The starting design was a 126-residue nanobody set against a DUF2513 domain-containing protein. Both chains are numbered sequentially, without an antibody numbering scheme.

Target: MKRNWDLIRLILIAVEENEDHNKTITDKDIPGHDPALVAYQMRLLKEAGLVDAHCVAFTSEPGECFVFSLTWEGHEFLDQIRSKTLWNKTVGVIQEKGLDLSFSTIKAAAAAVAKSLINF

Starting nanobody: EVQLVESGGGLVQAGDSLRLSCTASGRTSSIFSMAWFRQAPGKEREFVSVINAKAGLTDYADSVRGRFSISADSAKNTVYLQMNSLKPEDTAVYYCAVREAGTGGDYTDPKGYSHWGQGTQVTVSS

The nanobody's Phe32, in CDR1, lay against target Ala14, Ile25 and Asp29. CDR2 covered the target helix bearing Leu10, Ile13, Ala14 and Glu17, along with the loop at Ile30, Pro31 and Gly32. From CDR3, Arg99 and Glu100 formed salt bridges with target Asp29 and Lys23, while Gly102 and Tyr107 supplied hydrogen bonds.

None of these binders was made or tested; all structures and binding effects are predictions. Each step modified the best design so far, called the parent, and was discarded unless it improved on it.

## Step 1: F32N/E100V/G102R

Binder Phe32 touched target Ala14, Ile25 and Asp29; Glu100 paired with target Lys23 but lay near the like-charged Asp20; and Gly102 hydrogen-bonded through its backbone to target Thr24 and Asp29. Together, the substitutions were predicted to be highly detrimental to binding. No reliable pose emerged. Lost packing, a lost salt bridge or crowding at the glycine could each have contributed.

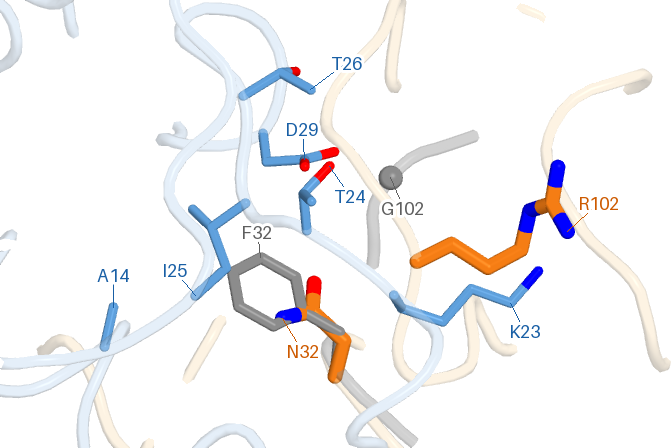
F32N and G102R overlaid on the parent's pose, with old side chains gray, new ones orange, and target residues, including Ala14, Thr24, Ile25 and Asp29, blue. The close-ups each come from a single predicted structure, whose polar contacts are dashed; the description keeps to bonds found in a majority of the models.

## Step 2: D106Y

Asp106, in CDR3, had no steady contact with the target. As a result of D106Y, predicted affinity increased, and the variant became the parent. Tyr106 packed against target Lys28 and Pro35, and binder Tyr107 gained contact with target Ile30. The ring probably reached nonpolar surface that the short, charged aspartate could not use.

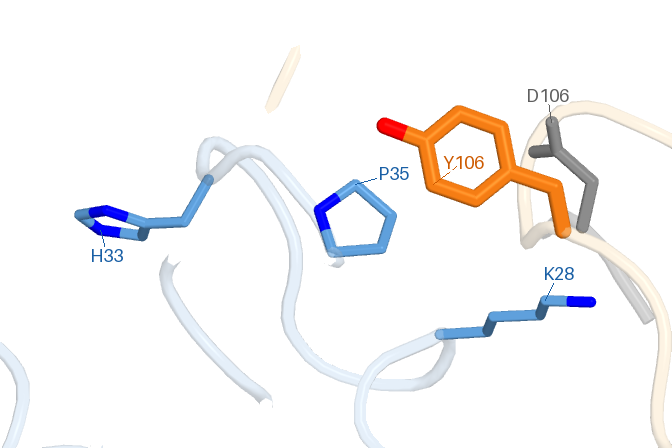
D106Y beside target Lys28, His33 and Pro35.

## Step 3: A55S

Binder Ala55 rested on Ile13 and Ala14 of the target helix. With A55S, predicted binding went down sharply. The variant had no dependable placement, perhaps because a hydroxyl is costly to bury against nonpolar side chains without a hydrogen-bonding partner.

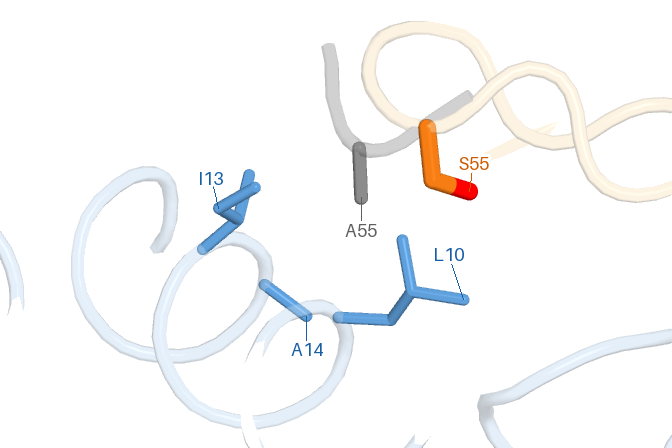
A55S beside target Leu10, Ile13 and Ala14.

## Step 4: K54A

In this parent, Lys54 of CDR2 lay against target Glu17 and formed a salt bridge with target Glu19. Following K54A, the binder was expected to bind more tightly, and the substitution was kept. Ala54 still touched Glu17. Binder Ala55 gained target Leu10, while Gly102 lost its bond to target Asp29. The salt bridge was apparently dispensable, and CDR2 may have settled differently on the helix.

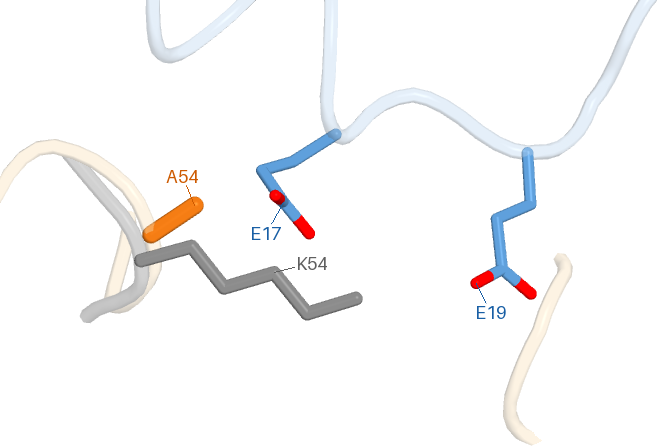
K54A beside target Glu17 and Glu19.

## Step 5: F32M/D59R/Y107K

Binder Phe32 occupied the target's Ala14, Ile25 and Asp29 patch, and Asp59 lay on target Pro31 and Gly32. Tyr107 packed against target Ile30 and Pro31 and hydrogen-bonded to the Gly32 backbone. Modelled engagement of the target waned greatly, leaving no credible pose. Removing two rings and adding two positive charges offered several possible causes, none isolated here.

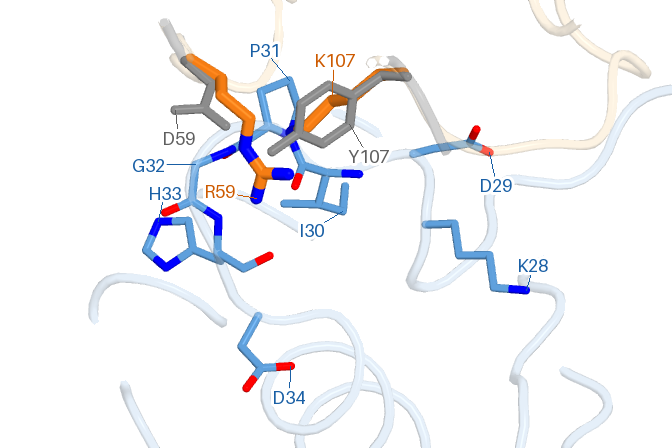
D59R and Y107K overlaid on the parent's pose, beside target residues Lys28 through Asp34.

## Step 6: Y106F

Binder Tyr106 leaned on target Lys28 and Pro35. Removing its hydroxyl was predicted to be severely detrimental, and no convincing complex formed. The contacts did not explain this, since the ring remained and the hydroxyl had no identified hydrogen bond.

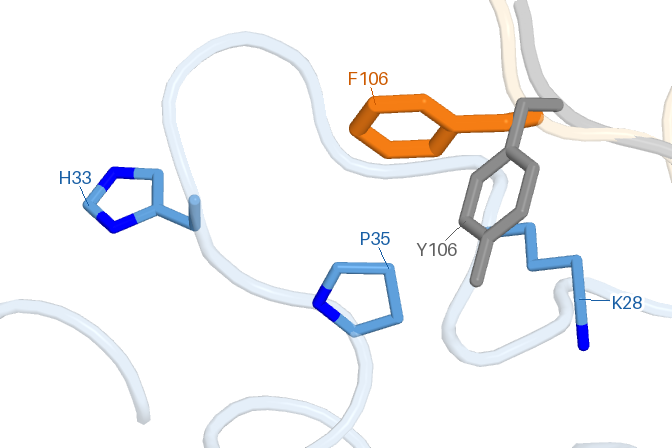
Y106F beside target Lys28, His33 and Pro35.

## Step 7: Y107P

Binder Tyr107 covered target Ile30 and Pro31 and bonded to the Gly32 backbone. As a result of Y107P, computed affinity decreased steeply, with no trustworthy pose. Proline lacks tyrosine's reach and hydroxyl, and it may also have distorted CDR3.

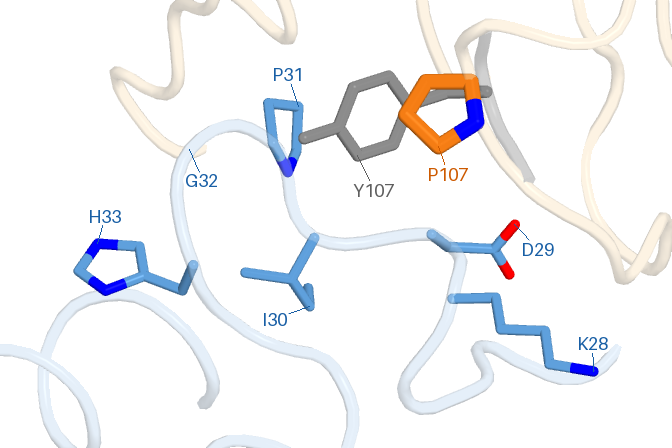
Y107P overlaid on the parent's pose, beside target Ile30, Pro31 and Gly32.

## Step 8: L57M/A101K/Y106T

Binder Leu57 spanned target Leu10, Ile30 and Pro31; Ala101 touched target Lys23; and Tyr106 met target Lys28 and Pro35. Predicted binding went far down, and the variant could not be placed reliably. Altered leucine packing, repulsion between lysines and loss of the ring were all plausible contributors.

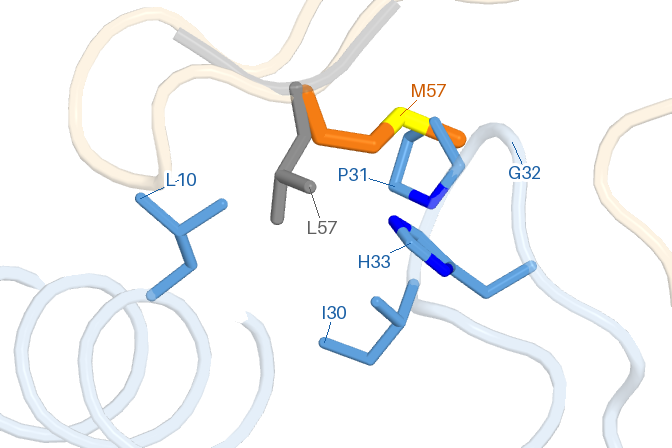
L57M overlaid on the parent's pose, beside target Leu10, Ile30 and Pro31.

## Step 9: F32L

Binder Phe32 sat against target Ala14, Ile25 and Asp29. Following F32L, the binder was expected to bind much less tightly, and its pose became uncertain. Leucine is also hydrophobic, so the site probably depended on the size or flat shape of the ring.

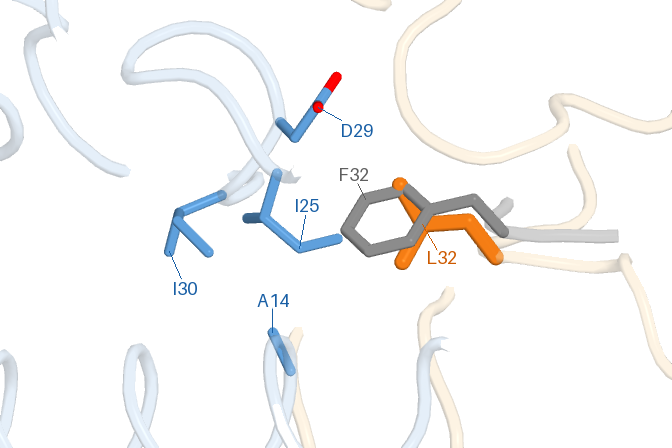
F32L beside target Ala14, Ile25, Asp29 and Ile30.

## Step 10: R99F/Y106L/Y107D

Binder Arg99 paired with target Asp29, while Tyr106 and Tyr107 covered target Lys28, Pro35 and the Ile30 to Gly32 loop. Predicted engagement waned drastically, and no clear pose remained. A salt bridge and two rings were removed at once, so their shares of the loss could not be separated.

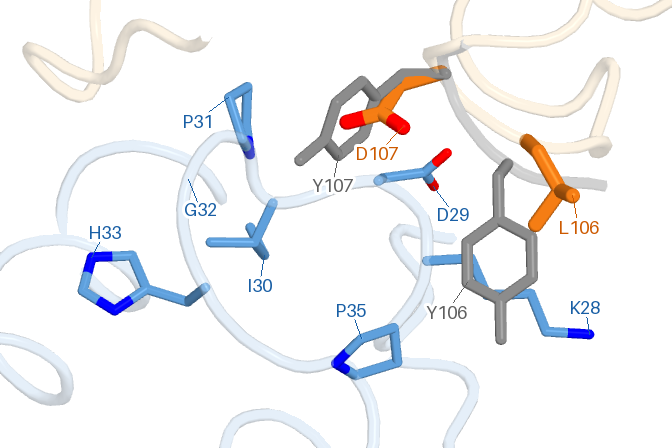
Y106L and Y107D overlaid on the parent's pose, beside target Lys28, Ile30, Pro31 and Pro35.

## Step 11: L57Y/D59E/Y107F

Binder Leu57, Asp59 and Tyr107 all converged on target Pro31, and Tyr107 also bonded to the target's Gly32 backbone. This combination was predicted to be strongly detrimental and gave no dependable complex. Two larger side chains may have crowded the loop, and phenylalanine could not offer a hydroxyl.

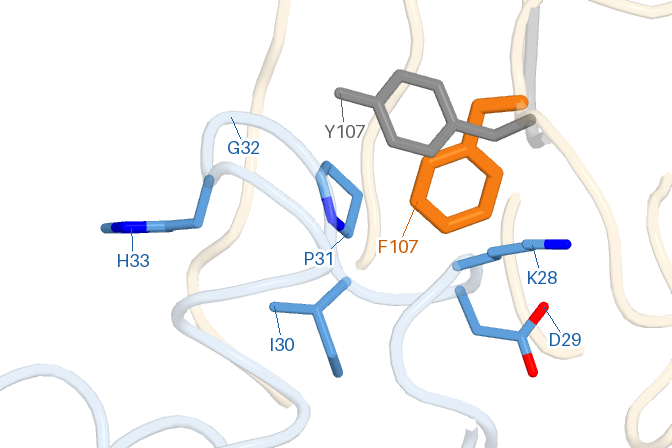
Y107F overlaid on the parent's pose, beside target Ile30, Pro31 and Gly32.

## Step 12: D59N

Asp59, in CDR2, lay against target Pro31 and Gly32. As a result of D59N, modelled affinity decreased greatly, without a reliable pose. Asparagine is nearly the same size, which suggested a role for the carboxylate, although no salt bridge to the target accounted for it.

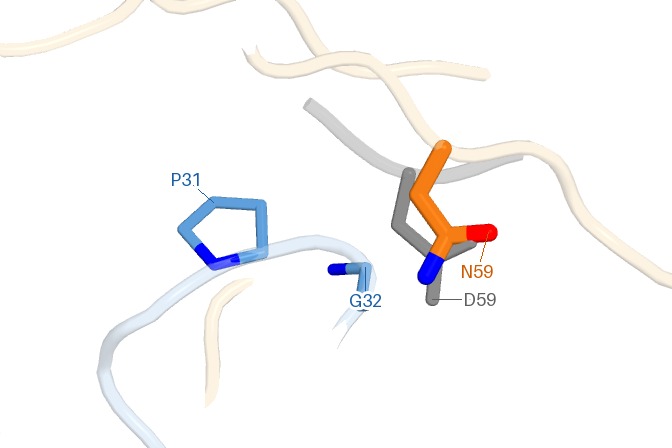
D59N beside target Pro31 and Gly32.

## Step 13: Y107R

Binder Tyr107 both packed against and hydrogen-bonded to the target's Ile30 to Gly32 loop. With Y107R, predicted binding dropped steeply, and no settled placement was found. Arginine can donate hydrogen bonds, but its flexible, charged side chain was probably a poor replacement for a ring against proline.

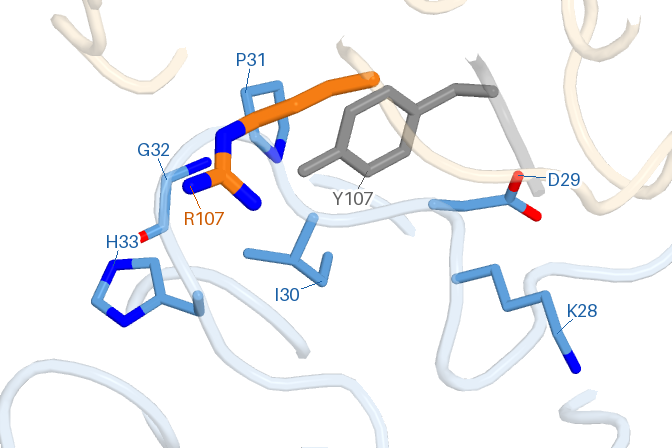
Y107R beside target residues Lys28 through His33.

## Step 14: N52S/L57G/G105E

Binder Asn52 grazed target Ala14 and Pro31, Leu57 packed against target Leu10, Ile30 and Pro31, and Gly105 brushed target Lys28. The variant was expected to bind far less tightly, although it kept a pose. Ser52 packed against Pro31, Glu105 only brushed Lys28, and binder Gly102 regained its bond to target Asp29. Gly57 retained just a faint contact with Pro31, making lost leucine packing a likely but unproven cause.

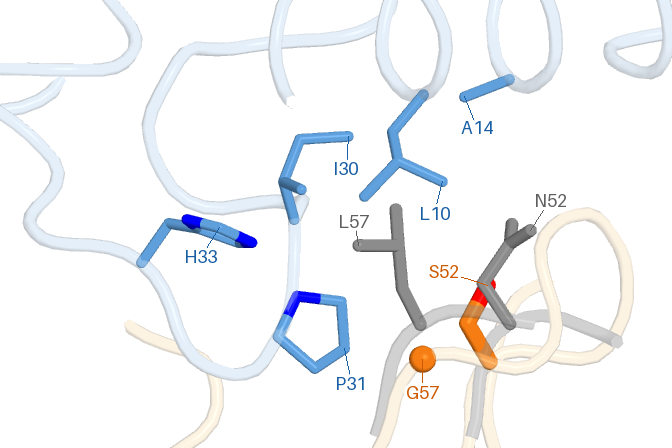
N52S and L57G beside target Leu10, Ala14, Ile30 and Pro31.

## Step 15: D59Q

Binder Asp59 adjoined target Pro31 and Gly32. Computed engagement by the D59Q variant waned sharply, with no credible pose. As with asparagine, a neutral amide did not replace aspartate, again suggesting that the carboxylate mattered.

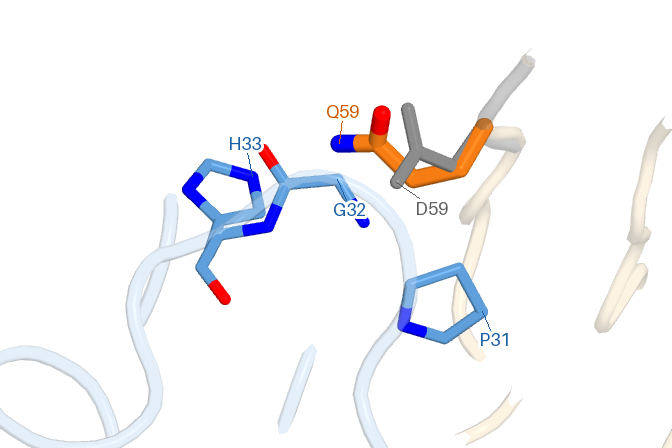
D59Q overlaid on the parent's pose, beside target Pro31, Gly32 and His33.

## Step 16: G102W

Gly102, in CDR3, shared a backbone-to-backbone hydrogen bond with target Thr24. G102W was predicted to be very detrimental and left the pose undetermined. Such a close approach of two backbones may have left no room for a bulky side chain, or required a conformation favored by glycine.

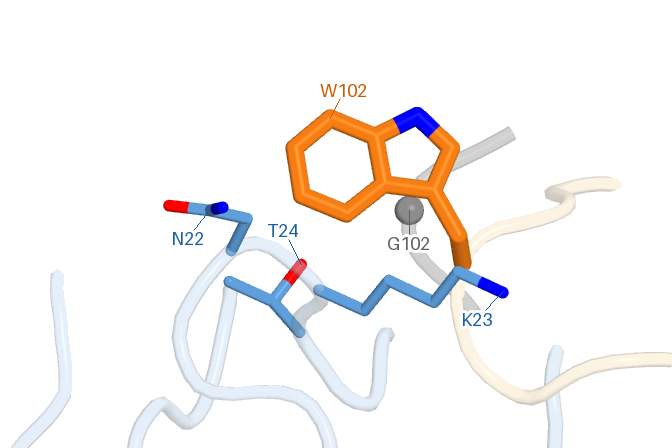
G102W beside target Asn22, Lys23 and Thr24.

## Step 17: Y107L

Binder Tyr107 lay over target Ile30 and Pro31, bonded to the Gly32 backbone. As a result of Y107L, predicted affinity decreased heavily, and no convincing complex emerged. Hydrophobicity alone seemed insufficient, as leucine offers neither the ring nor the hydroxyl.

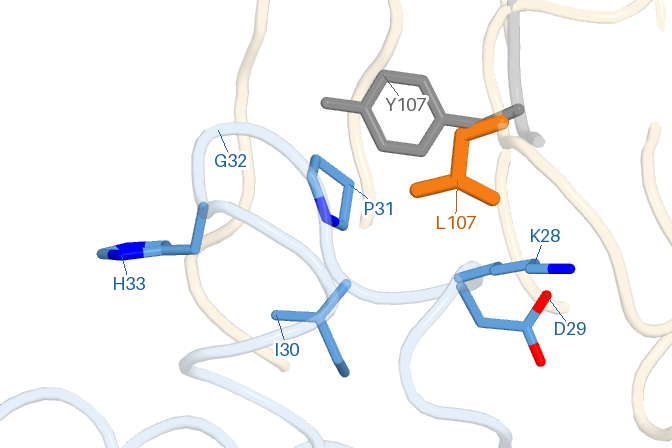
Y107L overlaid on the parent's pose, beside target Ile30, Pro31 and Gly32.

## Step 18: A54K/T58F/G105I

Binder Ala54 touched target Glu17, Thr58 grazed target Pro31 and Gly32, and Gly105 brushed target Lys28. Predicted binding went up, and all three substitutions were kept. The restored Lys54 lay against Glu17 without a salt bridge, while Phe58 and Ile105 made only marginal contact. Binder Tyr107 gained a backbone-to-backbone hydrogen bond with target Lys28, Gly102 recovered its bond to target Asp29, and Ala55 lost target Leu10. A subtle repositioning of CDR3 may have helped, but no single substitution could be credited.

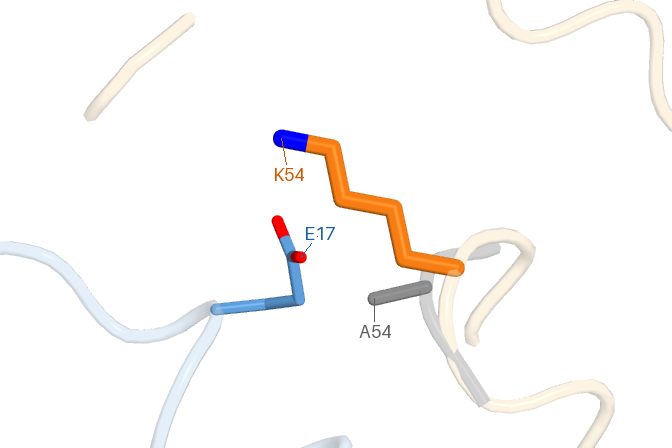
A54K beside target Glu17.

## What the target wants

The best design came from step 18 and differed from the start by T58F/G105I/D106Y. It was predicted to bind far better than the starting nanobody, with moderate confidence in the modelled interface.

Final nanobody: EVQLVESGGGLVQAGDSLRLSCTASGRTSSIFSMAWFRQAPGKEREFVSVINAKAGLFDYADSVRGRFSISADSAKNTVYLQMNSLKPEDTAVYYCAVREAGTGIYYTDPKGYSHWGQGTQVTVSS

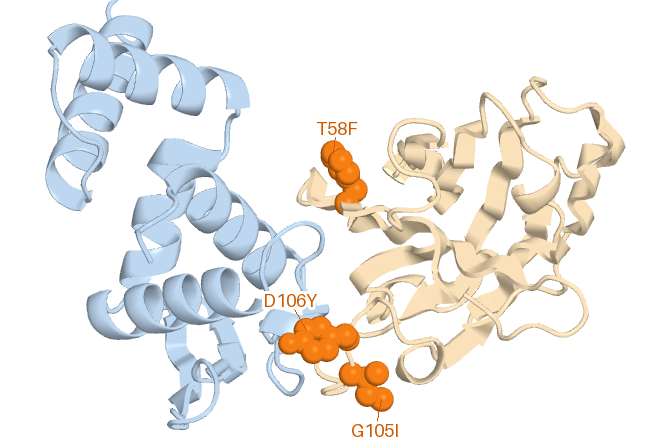
The final complex, with the target pale blue, the binder pale orange, and side chains that differ from the start as orange spheres.

The predictions favored close packing around the target's Ile30 to Gly32 loop, supplied by binder Val50, Leu57, Asp59 and Tyr107. Single substitutions supported aspartate at 59, and tyrosine at 107 for its probable combination of ring packing and hydrogen bonding. They also favored phenylalanine at 32 against target Ala14 and Ile25, small nonpolar alanine at 55 against the helix, glycine at 102 beside target Thr24, and tyrosine at 106 over target Lys28 and Pro35.

Leu57 and the salt bridges from binder Arg99 and Glu100 to target Asp29 and Lys23 persisted, but were never varied alone. The latitude appeared at the periphery, where position 54 accepted alanine or lysine, and positions 58 and 105 took larger hydrophobic residues together.

The predictions argued against a hydroxyl at 55, bulk at 102, an amide at 59, and loss of the rings at 32 and 107. At this interface, even changes as conservative as Y106F and D59N carried a large predicted cost.